The target is an archaeal protein translation factor, the SUI1 homolog from Candidatus Bathyarchaeota archaeon: MAGEEDLTFEDELRHLDRESSHVTVRLALRRFGRPMTLIEVHGVPKNDPSLDKMAHLMKQNLATGGTVKDGVIELQGDFRQRLKPLLVKLGFTDERIEILD

Our starting binder is a nanobody: EVQLVESGGGLVQPGGSLRLSCAASGRISNTLLMGWYRQAPGKGRELVAGIRVFLGRTGYADSVKGRFTISRDNAKNTLYLQMNSLRPEDTAVYYCAFPVLFVTPGSVTTKTYWGQGTLVTVSS

The predicted pose of the binder on its target:
């Protein structure tokens, strides 16, 4: 079992992403005080197709709507406390995920 | 369901080159990492090269750095491994693998799909 998984190489790939990819998650308020969660992946071009894929997965996992606008993922609702498990599955480390107020 | 088919293996002399292909069928839109593994006779399976779908980063085992190059063609759902300067110790069955993410409300799980393997023999 252990020898067949070769977790060291996969860990090195995750470490490389950890060292170069930061994610900020913050709240914005829309009209009537409705919350919106904004997710920014630093070091990624605004039009990177991975952003659309990430937004799609987030909308499915969190059962909400949202879009990508100017390189920022926008989700309807306040998901600051619920996004970490999905972000970790996408290859980001807890230390590189910054949840703002 | 995802099916992976490797091709491009064969017999080659030391110093030669081969290009392996891995064709994927089915829905692979949520894969996290695409990789090539190999298993030599009497040894365990080892990860040789990987490419992360998000952010496009690649990594290589030390034993193949500078000689092997992983790449993908998203339009054709195909993963490649260009193997140059082959050595007898590269002899192995090579497999491609795609860990696929399954996401539903409140749940995130992963299942890894494997190909059948393609034999590479490096010998005089």
């Amino acid at each position: 079992m252990a020898g067949e998984e070769d977790l060291t190489f996969e860990d090195e790939l995750r470490h490389l992403d950890r060292e170069s990819s930061h994610v900020t998650v913050r709240l914005a308020l829309r009209r009537f005080g409705r919350p919106m969660t904004l997710i920014e992946v630093h070091g990624v071009p605004k039009n990177d197709p991975s952003l659309d894929k990430m937004a799609h997965l987030m909308k499915q996992n969190l059962a909400t709507g949202g879009t990508v606008k100017d390189g920022v993922i926008e989700l309807q609702g306040d998901f600051r406390q619920r996004l970490k498990p999905l972000l970790v599955k996408l290859g980001f480390t807890d230390e590189r995920i910054e949840i703002l107020d | 369901e995802v099916q992976l088919v490797e091709s491009g293996g064969g017999l080659v002399q030391p110093g030669g080159s081969l290009r392996l292909s891995c064709a994927a069928s089915g829905r692979i839109s949520n894969t996290l990492l695409m990789g090539w593994y190999r298993q030599a006779p009497g040894k365990g399976r080892e990860l040789v090269a990987g490419i992360r779908v998000f952010l496009g980063r690649t990594g290589y085992a030390d034993s193949v750095k500078g000689r092997f190059t992983i790449s993908r063609d998203n339009a054709k759902n195909t993963l490649y491994l260009q193997m140059n300067s082959l050595r007898p110790e590269d002899t192995a069955v090579y497999y491609c693998a795609f860990p696929v993410l399954f996401v539903t409300p409140g749940s995130v799980t992963t299942k890894t799909y494997w190909g059948q393997g393609t034999l590479v023999t490096v010998s005089s």

The site is mostly helical. The nanobody's CDR3 runs past the target's Asn61, hydrogen bonding to it through the loop's backbone. CDR2 sets hydrophobic side chains among target residues Val44, Met54, Leu57, Leu90 and Phe92, and forms a salt bridge with Asp17. CDR1 reaches the target's Glu10, Leu13, Leu57 and Leu90.

Every structure and outcome here is a model's prediction, plausible but untested by experiment. Numbering is sequential along each chain, with no antibody scheme, and we compare each variant with its parent, the best design so far.

## N30A and V108D

Together, N30A and V108D are predicted to be deleterious. Binder position 30 still touches the target's Leu57. In CDR3, Asp108 forms a salt bridge with the target's Lys89 but gives up valine's contacts with Asn61 and Leu86. The charge pair may not repay the lost packing.

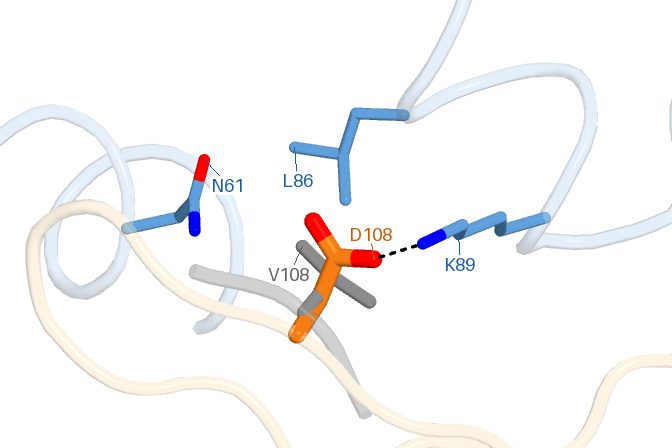
V108D beside target residues Asn61, Leu86 and Lys89, with the old side chain gray, the new one orange and the target's residues blue. Here and below, any dashes link polar atoms that lie close in one sampled model; a bond that most other predictions lack is treated as absent in the text.

## V108N

V108N alone is predicted to be neutral. Asparagine stays against the target's Leu86 and Lys89 and adds hydrogen bonds to Asn61 and Lys89, while the binder's Pro105 loses the target's Ala63. A polar residue seems acceptable here if it preserves most of the packing.

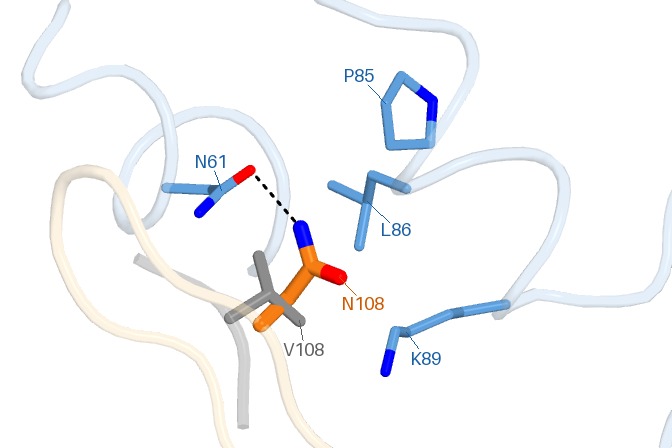
V108N with the target's Asn61, Pro85, Leu86 and Lys89.

## F54W and G59S

With F54W and G59S in CDR2, the modelled interaction hardly changes. Tryptophan keeps the target's Ser50 and Met54 but loses Lys53, Leu57 and Leu90. Serine meets the target's Leu16 and Asp17, where glycine had no steady contact, so gains and losses may cancel.

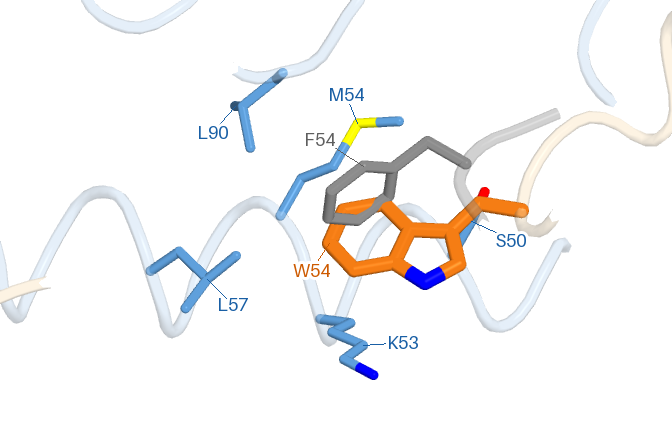
F54W among the target's Ser50, Lys53, Met54, Leu57 and Leu90.

## S29A and V103R

S29A with V103R makes the modelled interaction much weaker. In the parent, Ser29 only grazes the target's Lys53, whereas Val103 nestles against its Leu57, Gln60 and Asn61. A long, charged arginine may not fit there, but the model cannot place this variant reliably, so we have no new contacts to inspect.

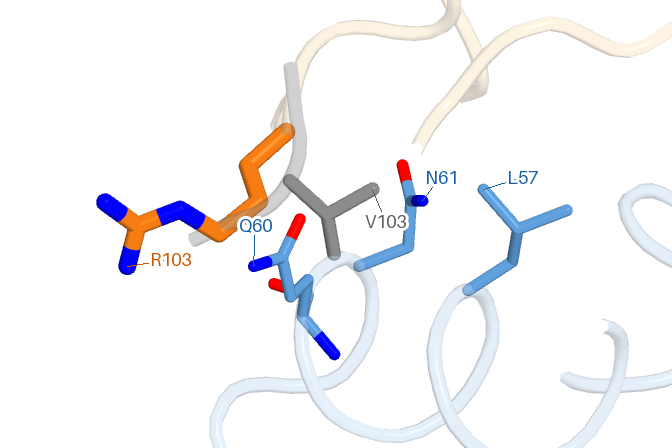
V103R with the target's Leu57, Gln60 and Asn61.

## S107R

The prediction for S107R is neutral. Both serine and arginine hydrogen bond to the target's Asn61 through their backbone, which probably explains why this CDR3 position accepts such different side chains.

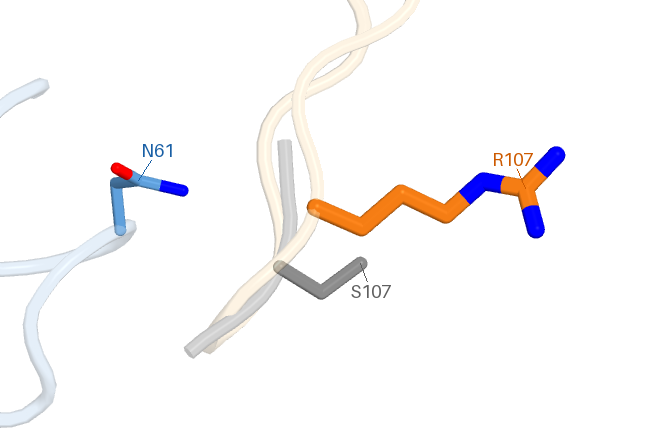
S107R next to the target's Asn61.

## V53L and R57A

V53L and R57A leave the modelled interaction about where it was. Valine brushes the target's Lys53 and arginine leans on its Asp17, while neither replacement holds a steady contact. Those CDR2 contacts appear dispensable in this parent.

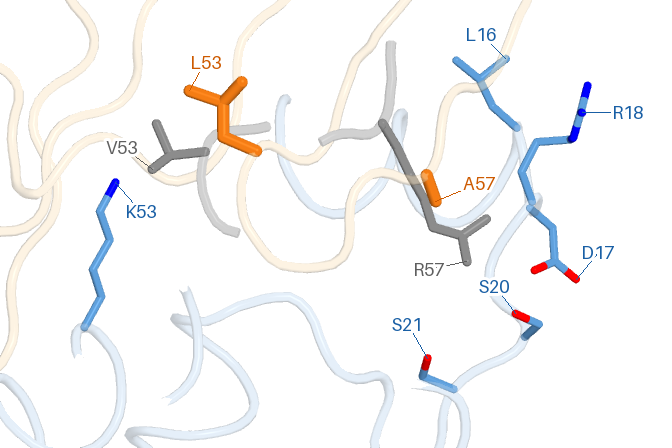
R57A and V53L with the target's Leu16, Asp17, Arg18, Ser20, Ser21 and Lys53.

## V108L

With V108L, the modelled interaction gets stronger. Leucine retains the target's Asn61 and Leu86 and trades Lys89 for Pro85, while the binder's Thr110 picks up a hydrogen bond to that lysine. The extra carbon plausibly lets the side chain reach further across this helical surface. We carry V108L forward in the new parent.

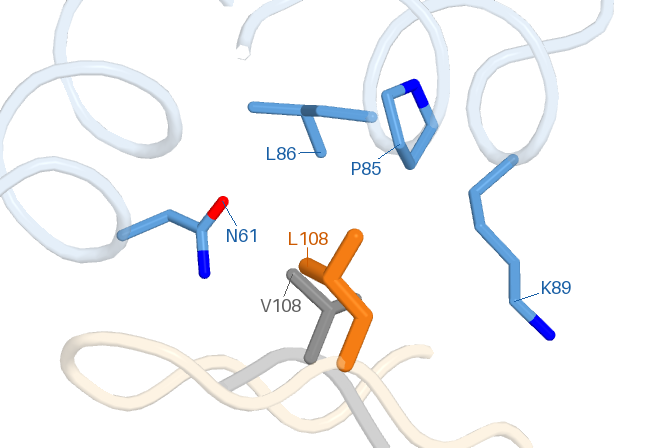
V108L with the target's Asn61, Pro85, Leu86 and Lys89.

## L33F and T112D

L33F plus T112D is predicted to be deleterious. In CDR1, phenylalanine adds the target's Phe9 and Leu16 to leucine's contact with Leu13. Binder position 112, previously without a steady partner, also meets Phe9, but the hydrogen bond from Thr110 to the target's Lys89 disappears. That loss, or a charge beside a nonpolar ring, may outweigh the added packing.

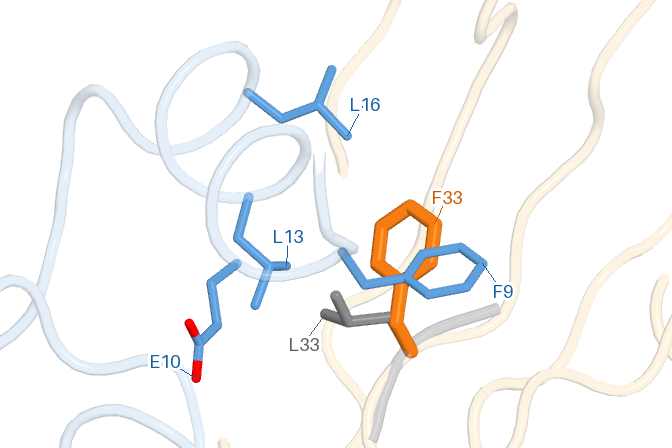
L33F among the target's Phe9, Glu10, Leu13 and Leu16.

## P105Y

P105Y weakens the modelled interaction. Proline only skims the target's Gln60, Asn61 and Ala63, whereas tyrosine rests on Leu62 and Ala63. Elsewhere, the binder's Tyr37 loses its hydrogen bond to the target's Glu12. Proline restricts the backbone, so its value may lie in shaping CDR3.

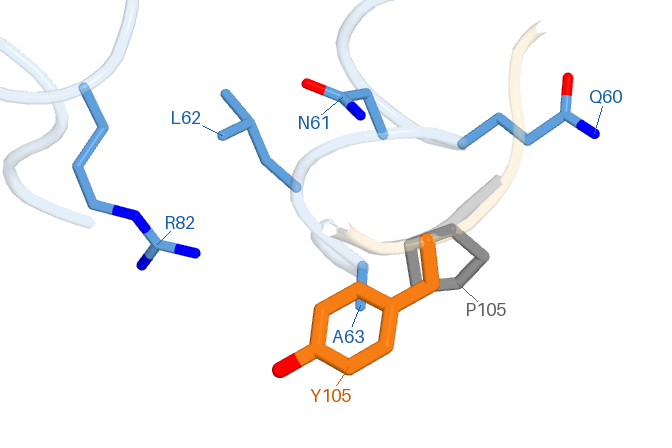
P105Y with the target's Gln60, Asn61, Leu62, Ala63 and Arg82.

## F54M and P99E

The pair F54M and P99E is predicted to be beneficial. The new methionine keeps the target's Lys53, Met54 and Leu90, drops Leu57 and gains a backbone hydrogen bond to Ser50. Binder position 99 touches the target's Phe9 before and after, and the binder's Arg52 gains a salt bridge with the target's Glu10. A flexible methionine may help CDR2 settle, but we cannot divide the credit. Both mutations join the parent.

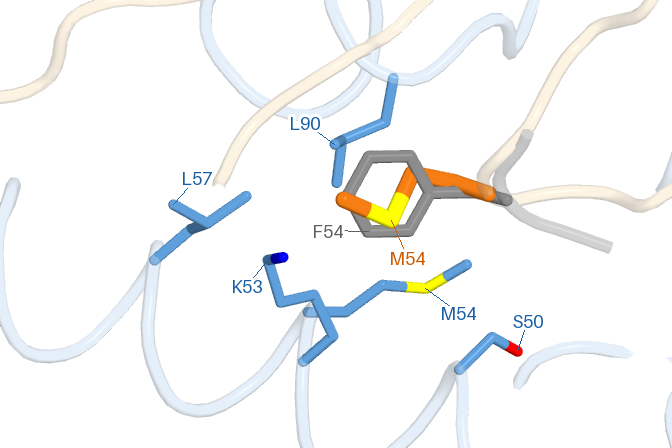
F54M among the target's Ser50, Lys53, Met54, Leu57 and Leu90.

## L32F and I51Y

When L32F and I51Y come together, the modelled interaction gets weaker. Binder position 32 keeps the target's Lys89 but loses Leu90, and position 51 still only grazes the target's Leu13. The binder's Arg52 moves its salt bridge from the target's Glu10 to Asp17, which loses its bridge to the binder's Arg57. The bulkier rings may be displacing the loops.

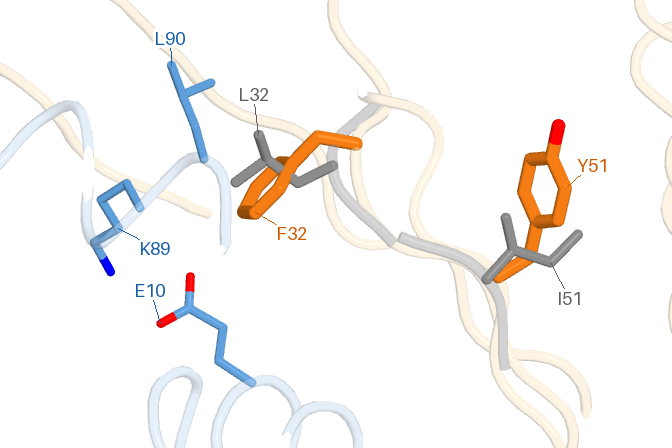
L32F and I51Y with the target's Glu10, Lys89 and Leu90.

## M54Q and T104I

M54Q with T104I is predicted to be neutral. Glutamine keeps the target's Leu90 and exchanges Ser50, Lys53 and Met54 for Leu57. Isoleucine loses threonine's backbone hydrogen bond to the target's Asn61. New contacts may compensate, including a hydrogen bond from the binder's Asn30 to the target's Gln60.

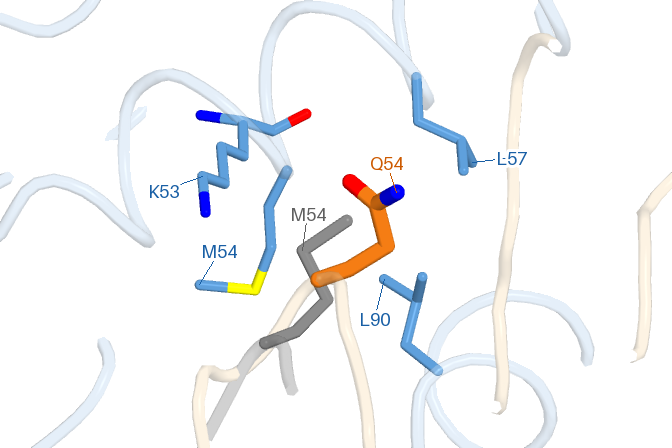
M54Q beside the target's Lys53, Met54, Leu57 and Leu90.

## L55S and E99L

L55S and E99L are predicted to be strongly deleterious as a pair. The binder's Leu55 lies against the target's Gly91 and Phe92, and serine holds no steady contact in its place. Position 99 stays on the target's Phe9. Losing a hydrophobic anchor is the likelier cause, although neither mutation is tested alone.

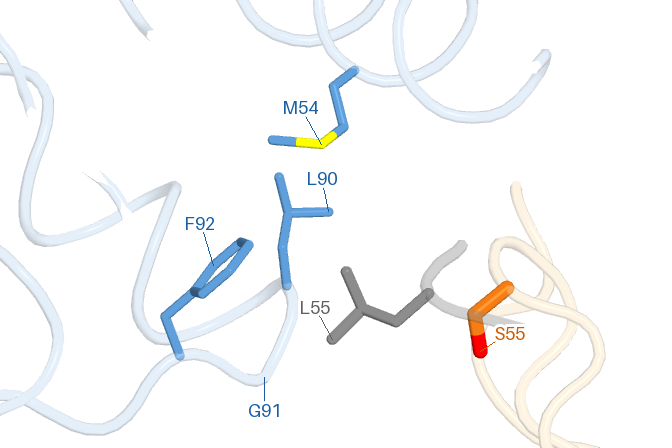
L55S with the target's Met54, Leu90, Gly91 and Phe92.

## T58I and T104S

T58I combined with T104S strengthens the modelled interaction. Their own contacts do not tell us why: position 58 still just brushes the target's Asp17, and position 104 keeps its backbone hydrogen bond to the target's Asn61. CDR2 does gain contacts with the target's Val44, Ser50 and Gly91, suggesting an indirect effect. Both mutations are carried forward.

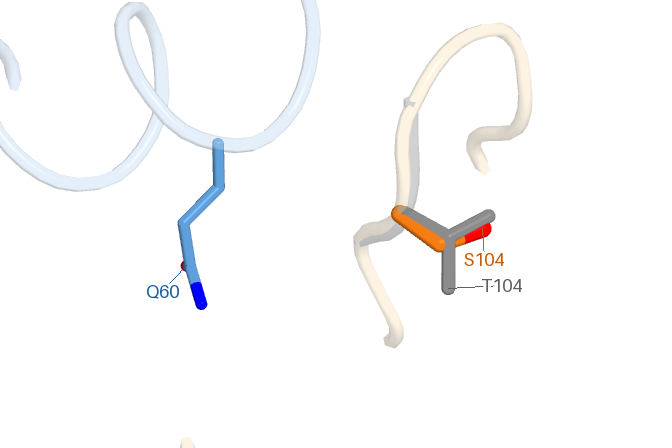
T104S near the target's Gln60.

## L32R and L108S

With L32R and L108S, the modelled interaction gets far weaker. Where Leu32 makes only light contact, arginine forms a salt bridge with the target's Glu10 and hydrogen bonds to its backbone at Val88 and Lys89. Serine gains a backbone hydrogen bond to that lysine but abandons the target's Asn61, Pro85 and Leu86. The new polar contacts apparently cannot replace the lost packing, though the arginine may carry its own cost.

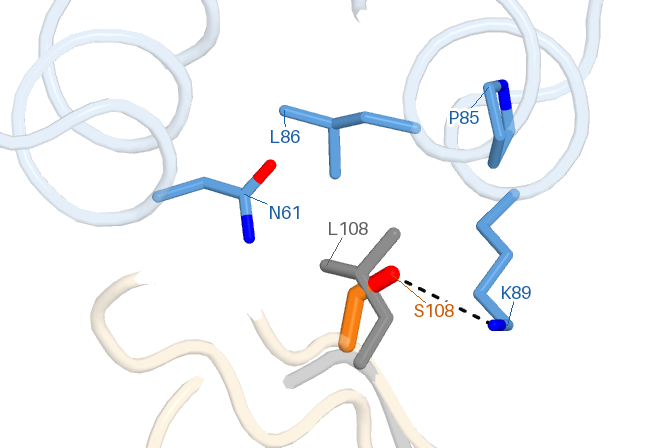
L108S with the target's Asn61, Pro85, Leu86 and Lys89.

## I51E and L108V

I51E together with L108V is predicted to be deleterious. Binder position 51 remains at the fringe of the target's Leu13. Valine touches the target's Leu86 and Lys89 but misses Asn61 and Pro85. This agrees with our earlier comparison of valine and leucine, though the glutamate may contribute.

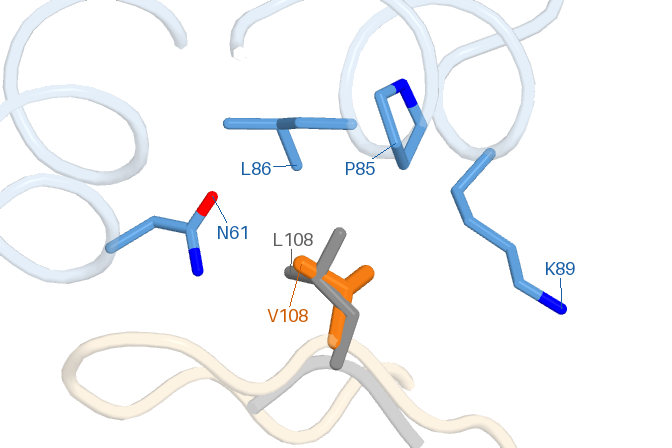
L108V with the target's Asn61, Pro85, Leu86 and Lys89.

## I51V

I51V leaves the modelled interaction essentially unchanged. Isoleucine and valine are both branched and hydrophobic, and both scarcely reach the target's Leu13, so there is probably little to gain or lose. The parent stays.

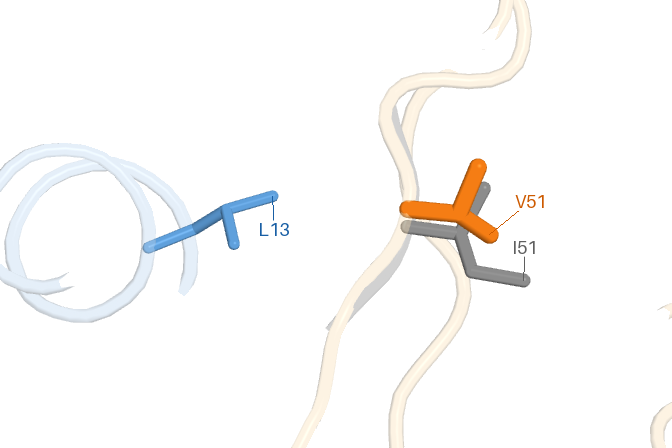
I51V beside the target's Leu13.

## What the target wants

The best design carries F54M, T58I, P99E, T104S and V108L, and its modelled interaction is far stronger than at the start, with a confidently predicted interface. Here is its sequence: EVQLVESGGGLVQPGGSLRLSCAASGRISNTLLMGWYRQAPGKGRELVAGIRVMLGRIGYADSVKGRFTISRDNAKNTLYLQMNSLRPEDTAVYYCAFEVLFVSPGSLTTKTYWGQGTLVTVSS

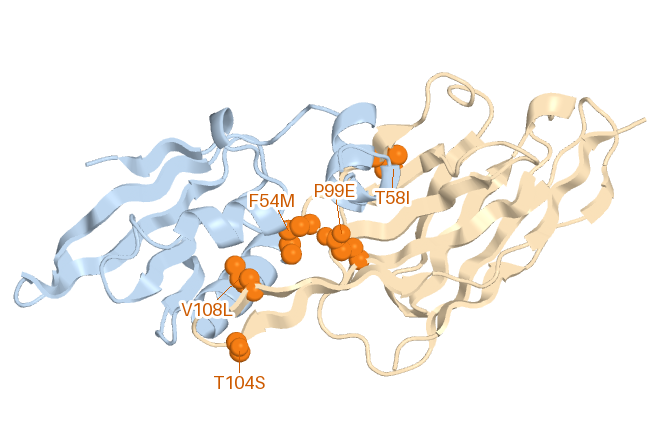
The whole final complex, with the target pale blue, the binder pale orange and side chains that differ from the start as orange spheres.

So what should we take away? The predictions favor a CDR3 whose backbone at positions 104, 106 and 107 hydrogen bonds to the target's Asn61, with nonpolar packing on either side. The clearest preference is for leucine at 108, long enough to span the target's Asn61, Pro85 and Leu86. Proline is preferred to tyrosine at 105. Paired mutations also suggest keeping a compact valine at 103 and a hydrophobic leucine at 55, against the target's Phe92.

Binder position 54 is more permissive, with methionine in the best design, and positions 57 and 107 tolerate the changes tried. The final model also covers the target's Phe9 with the binder's Leu33, Tyr37 and Leu47, and pairs the target's Glu10 with the binder's Arg52.

The predictions caution against aromatic rings at binder positions 32, 33 and 51, although each appears only in a pair of mutations. They also disfavor giving up hydrophobic packing in exchange for a salt bridge.